# Nanobody mutants against a putative Se/S carrier protein-like domain

The target was the putative Se/S carrier protein-like domain-containing protein from Lactobacillaceae.

Target sequence: MHAEYGLVVFDSTHEAIKTETLAKNNHFHARLIGTPGKIVAGCGLSLRFEMDDTNQLKKLLDNNNVSYKGFYHALRDGIKSSYTVIK

Starting nanobody, numbered sequentially rather than by an antibody scheme: AVQLQASGGGFVQPGGSLRLSCAASGFTFSDSIMGWFRQAPGKEREFVSHIDGGSDNTYYEDSVKGRFTISRDNSKNTVYLQMNSLRAEDTATYYCAAYSFYSGVFPGGVETYWGQGTQVTVSS

All structures and changes in binding described here were predicted, and none was measured.

## H50->Y

Binder H50 in CDR2 hydrogen-bonded to target T13 and lay against H14 and I17 on the same helix. Tyrosine there was predicted to bind worse and was dropped. The mutant could not be placed reliably, but the larger ring may have crowded the helix.

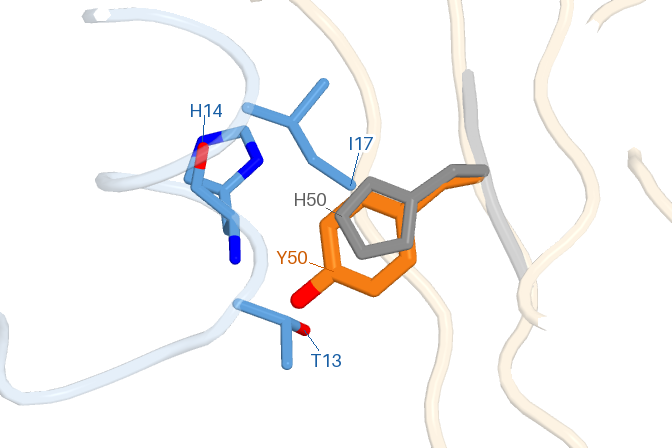
H50->Y laid onto the earlier pose, with the old side chain gray, the new one orange and target T13, H14 and I17 blue. These views use one predicted model apiece and draw its polar contacts as dashes; some don't hold up in repeat predictions, and the text doesn't count them.

## F106->D

Binder F106 in CDR3 rested against target R76. Aspartate was superior by the score and was carried forward. It made a backbone hydrogen bond to R76, and its charge plausibly suited the arginine. Elsewhere, binder I33 reached target I17 and binder P107 reached target P36, while binder H50 lost its bond to target T13.

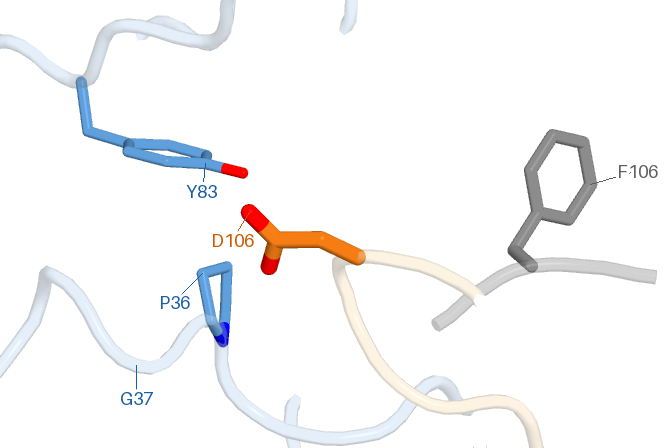
F106->D with the old binder laid onto the new pose, near target P36, G37 and Y83.

## I33->Q/Y59->Q/Y99->F

Binder I33 in CDR1 touched target T13 and I17, Y59 in CDR2 touched target H14, and Y99 in CDR3 touched target I17 and L32. The triple mutant was predicted to bind far worse and was discarded. No dependable pose emerged. Losing nonpolar contact or a tyrosine hydroxyl could each have contributed.

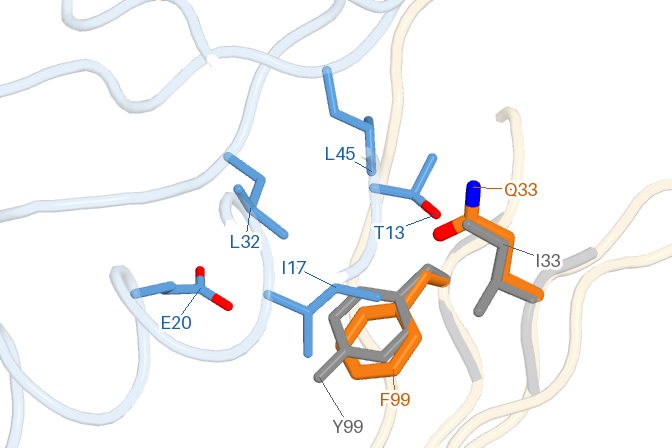
Y99->F and I33->Q on the earlier pose, with target T13, I17, E20, L32 and L45.

## G108->E/G109->D

In CDR3, G108 shared a backbone-to-backbone hydrogen bond with target G34, while G109 had no consistent contact. The pair of mutations was expected to help, and both were kept.

E108 retained the backbone bond, formed a salt bridge with target R76, hydrogen-bonded to Y5 and Y83, and touched target I33 and P36. Binder D106 also gained a salt bridge with R76, whereas D109 found no steady partner. The contacts suggested a role for the glutamate, but neither mutation was tested alone.

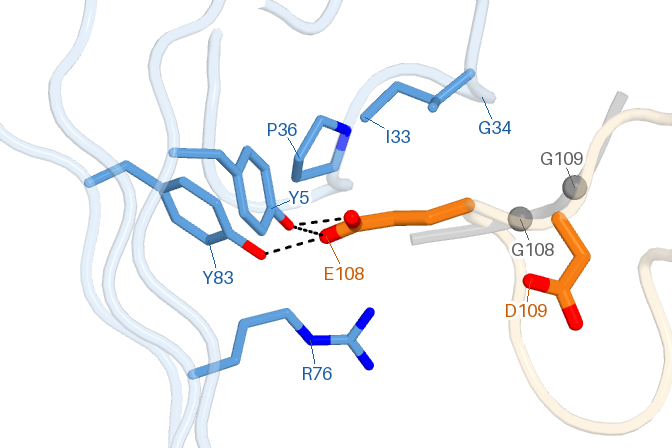
G108->E/G109->D with target Y5, I33, G34, P36, R76 and Y83.

## Y99->F

Binder Y99 lay against target I17 and L32. Removing only its hydroxyl was expected to hurt greatly, so tyrosine stayed. Phenylalanine touched the same residues, leaving the loss unexplained by the contacts. This mutation alone might have accounted for the earlier triple mutant's result.

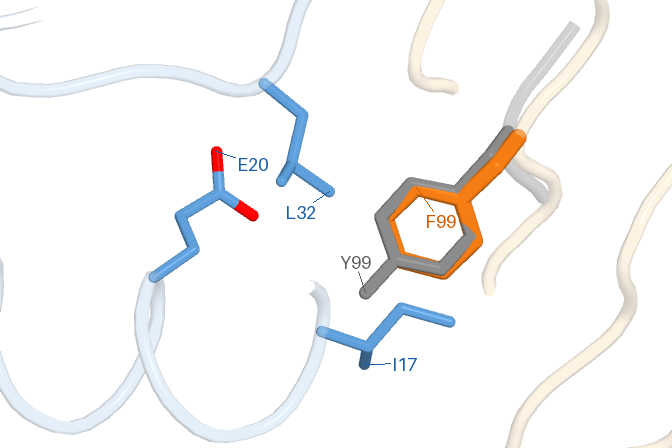
Y99->F with target I17, E20 and L32.

## D106->Q

Binder D106 formed a salt bridge with target R76. Glutamine was inferior by the score and was not kept. It only grazed R76, and binder E108 lost its packing against R76 and its bond to target Y5. A neutral amide probably held this part of CDR3 less well than the carboxylate.

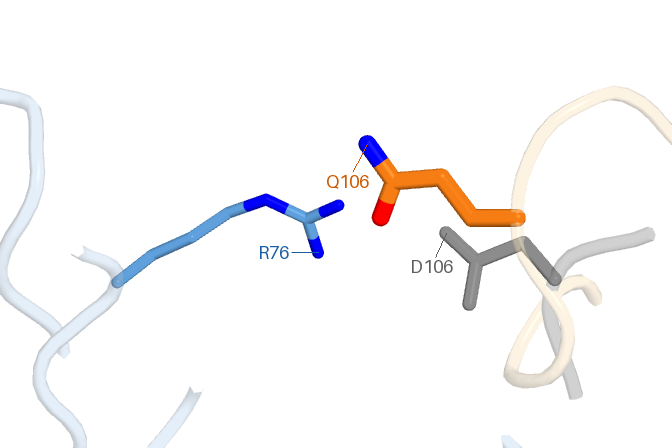
D106->Q beside target R76.

## P107->Y

Binder P107 in CDR3 made only marginal contact with target G34. The tyrosine mutant was predicted to bind better and became the best design so far.

Y107 lay against target Y5, I33 and P36 and hydrogen-bonded to R48, while binder V110 gained contact with target L32. A large ring with a polar tip apparently filled space that proline had left open. This seemed to outweigh lost contacts with target K18 and the lost bond from binder E108 to target Y5.

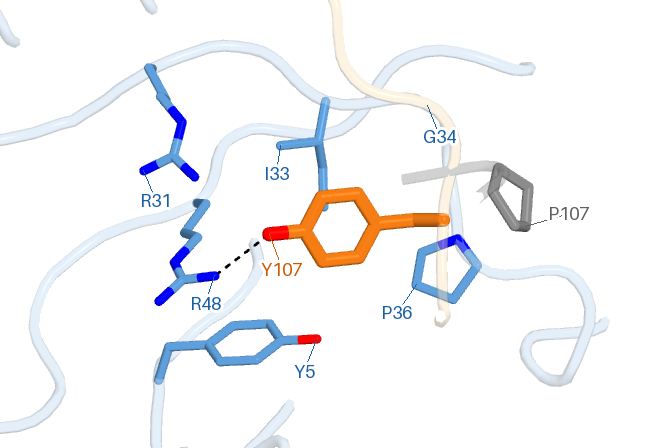
P107->Y with target Y5, R31, I33, G34, P36 and R48.

## Y99->R/D106->S

Binder Y99 touched target I17 and L32, and binder D106 paired with target R76. The double mutant was far inferior by the score and was set aside. Its pose was uncertain. Placing a charge against nonpolar residues while removing a salt bridge offered two possible causes.

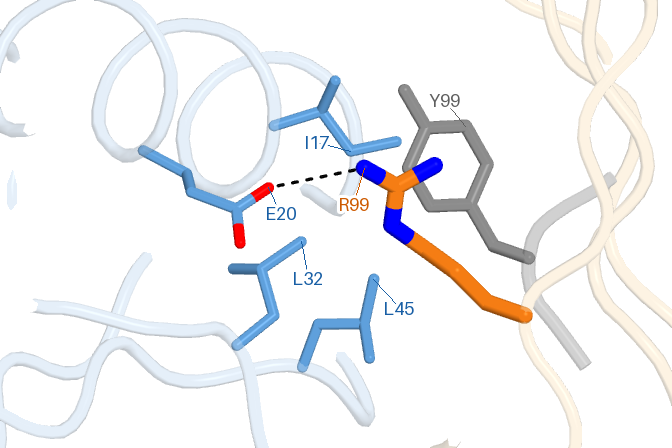
Y99->R with target I17, E20, L32 and L45.

## D106->F

Binder D106, salt-bridged to target R76, was returned to the starting phenylalanine. This was predicted to bind far worse, and aspartate remained. The ring touched target R76 and I79, which apparently did not make up for the charge pair in this design.

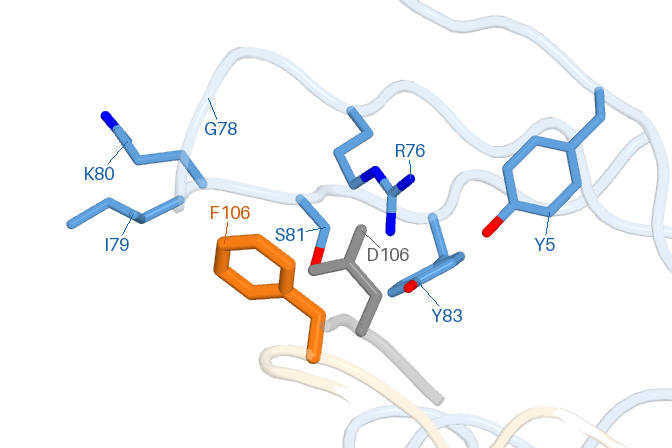
D106->F with target Y5, R76, I79 and Y83 among the surrounding residues.

## D106->Q/V110->Q

In CDR3, D106 paired with target R76 and V110 sat against target L32 and I33. Glutamine at both positions was expected to hurt greatly and was rejected. No reliable placement was found. D106->Q had already been unfavorable alone, and an amide facing the nonpolar strand residues may have added to the cost.

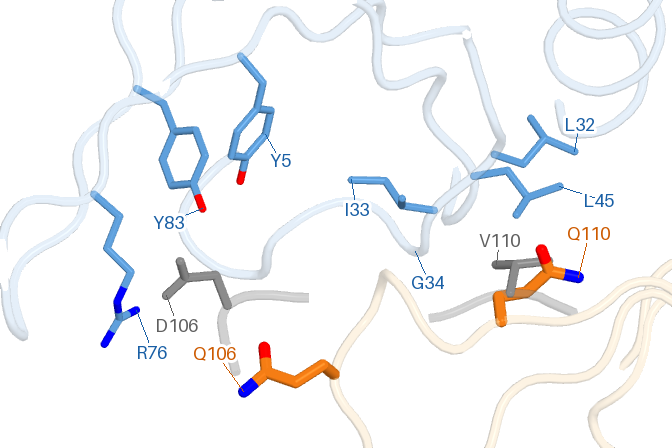
D106->Q/V110->Q on the earlier pose, with target residues including L32, I33, L45 and R76.

## Y59->Q/Y99->I/Y107->V

Binder Y59 touched target H14, and binder Y99 touched target I17 and L32. Binder Y107 contacted target Y5, I33 and P36 and bonded to R48. Replacing all three was far inferior by the score, and the tyrosines stayed. The binding arrangement was unresolved, though the smaller side chains probably covered less of the target.

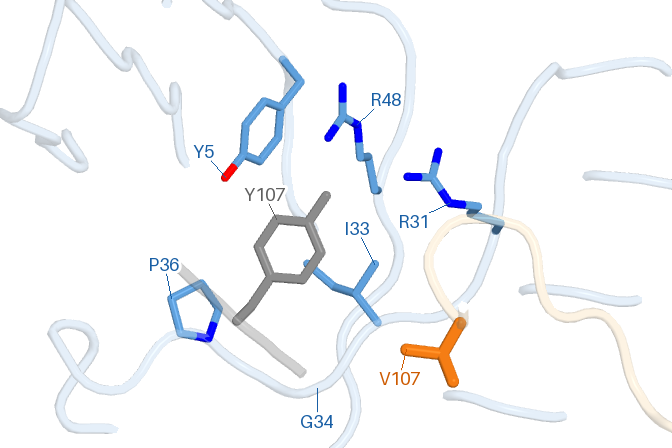
Y107->V on the earlier pose, with target Y5, R31, I33, G34, P36 and R48.

## Y99->G

Binder Y99, against target I17 and L32, was changed to glycine. The mutant was predicted to bind far worse and was dropped. It gave no trustworthy pose. As phenylalanine had also fared badly, the position seemed to need the whole tyrosine side chain, including its hydroxyl.

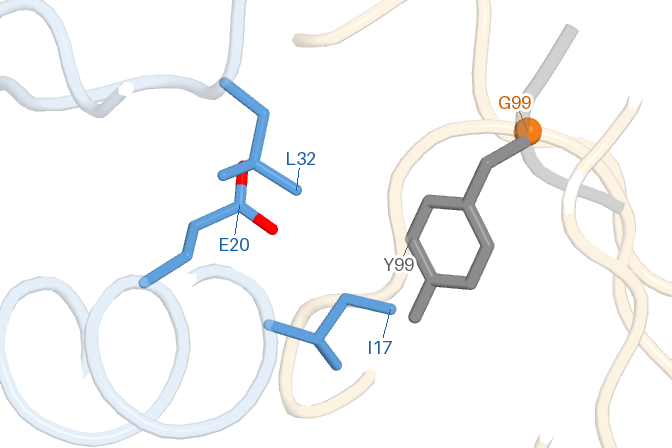
Y99->G on the earlier pose, with target I17, E20 and L32.

## G54->R

Binder G54 in CDR2 had no lasting contact with the target. Arginine was superior by the score and entered the best design so far.

R54 had no steady partner either, so direct contact did not explain the gain. Binder Y59, F101 and D106 gained contacts with target T13, G34 and A3, respectively. Binder H50 lost target H14 and I17, and binder D52 lost its bond to T13. The nanobody may have settled differently on the target.

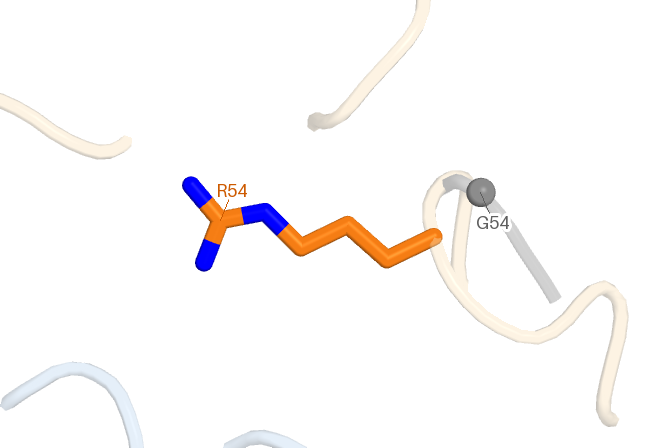
G54->R with the old binder laid onto the new pose and no target residue close enough to draw.

## I33->L/D109->N

Binder I33 touched target T13 and L45, and binder D109 by now formed a salt bridge with target R31. The two mutations were expected to hurt greatly, and neither was kept. The complex could not be modelled with confidence. Altered branching at 33, the missing charge at 109, or both could have been responsible.

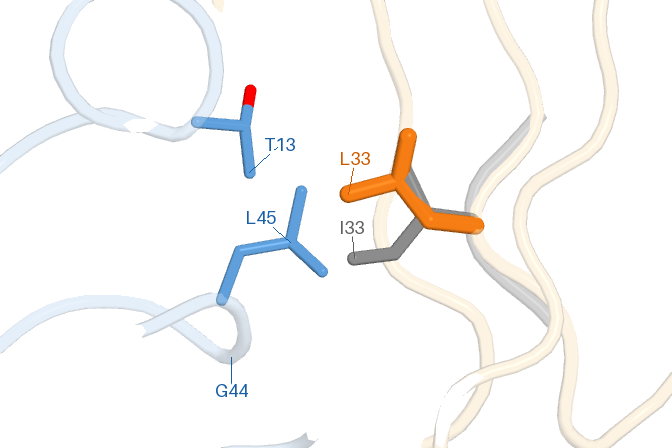
Binder I33->L on the earlier pose, with target T13, G44 and L45.

## D52->N/D106->F

Binder D52 in CDR2 only brushed target G44. Binder D106 touched target A3 and R76 and made a backbone hydrogen bond to Y5. The mutant was far inferior by the score and was discarded.

N52 bonded to the backbone of target C43, while F106 touched target M1 and A3 and made a backbone hydrogen bond to R76. Binder Y59 lost target T13, but other contacts formed, so the contacts gave no clear reason for the drop.

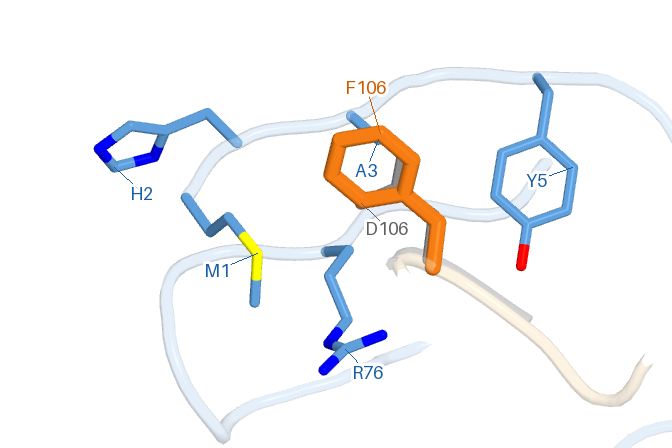
D106->F with target M1, H2, A3, Y5 and R76.

## Y107->K

Binder Y107 lay against target Y5, R31, I33 and R48 and hydrogen-bonded to both arginines. Lysine was expected to hurt greatly, so tyrosine was retained. The mutant's placement was uncertain. It lost the ring and may have brought an unfavorable positive charge near the two arginines.

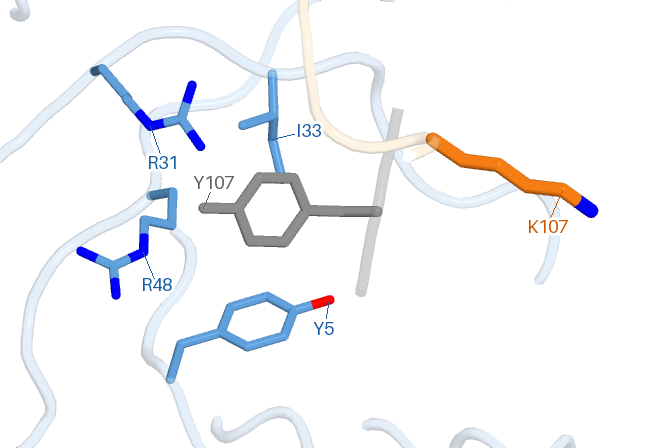
Y107->K on the earlier pose, with target Y5, R31, I33 and R48.

## D31->S/D56->G/D106->F

Binder D31 in CDR1 and D56 in CDR2 had no stable target contacts, while D106 touched target A3 and R76 and bonded to Y5 through the backbone. The triple mutant was predicted to bind better, and all three mutations were kept.

F106 lay against target M1, H2, A3 and R76, with a backbone hydrogen bond to R76. S31 and G56 still had no steady partners. Since mutants carrying D106->F had fared badly twice, its effect probably depended on the surrounding sequence, or the other two mutations outweighed its cost.

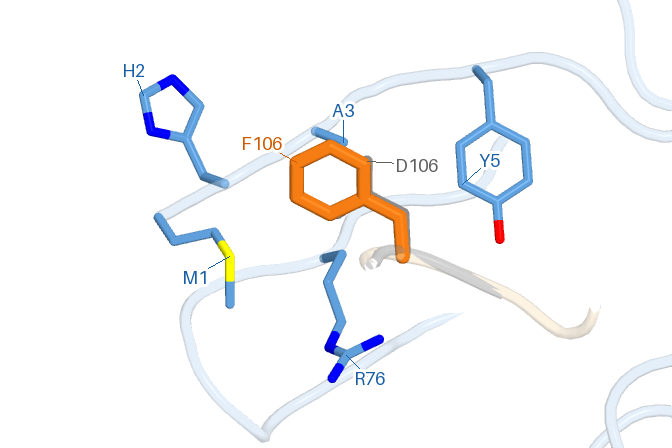
D106->F beside target M1, H2, A3, Y5 and R76.

## Y59->K/F106->M/V110->F

Binder Y59 touched target S12, T13 and C43. Binder F106 contacted target M1, H2, A3 and R76, and binder V110 sat against target L32, I33 and L45. This mutant was far inferior by the score and was not kept. No convincing pose was obtained. Extra bulk at 110 or the loss of either ring could have contributed.

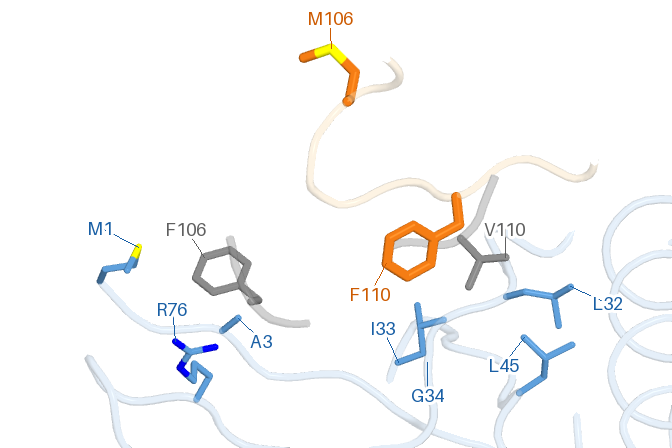
V110->F and F106->M on the earlier pose, with target M1, A3, L32, I33, G34, L45 and R76.

## The final design

The best design overall carried D31->S/G54->R/D56->G/P107->Y/G108->E/G109->D, with position 106 back at phenylalanine. It was predicted to bind far better than the start, and its interface was modelled with confidence.

Final sequence: AVQLQASGGGFVQPGGSLRLSCAASGFTFSSSIMGWFRQAPGKEREFVSHIDGRSGNTYYEDSVKGRFTISRDNSKNTVYLQMNSLRAEDTATYYCAAYSFYSGVFYEDVETYWGQGTQVTVSS

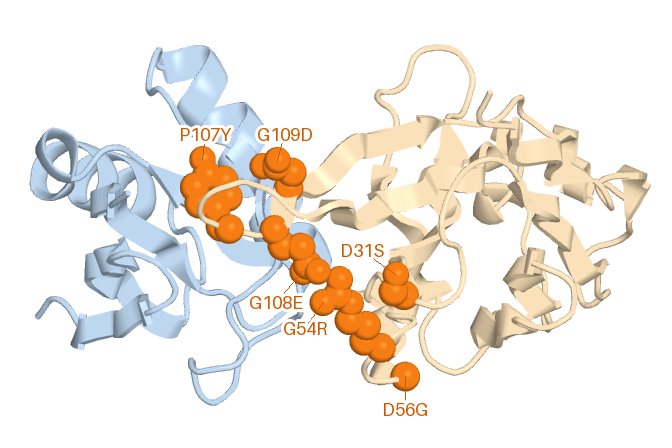
The final complex, with the target pale blue, the binder pale orange and side chains that differ from the start as orange spheres.

The predictions favored a CDR3 lying along the target strand from R31 to G34. It had tyrosine at 107 bonding to target R31 and R48, a backbone bond from E108 to target G34, an acid at 109 facing R31, and a compact nonpolar valine at 110. Binder position 99, against target I17 and L45, favored tyrosine over even phenylalanine. Near target R76, position 106 took aspartate or phenylalanine, depending on the rest of the sequence. Binder I33, H50 and Y59 covered the helix around target T13.

The predictions argued against replacing binder Y99, and against tyrosine at 50, glutamine at 106 and lysine at 107. Replacing binder I33, D52, Y59, D109 or V110 also accompanied large predicted losses, though only in combinations that left the individual costs unknown.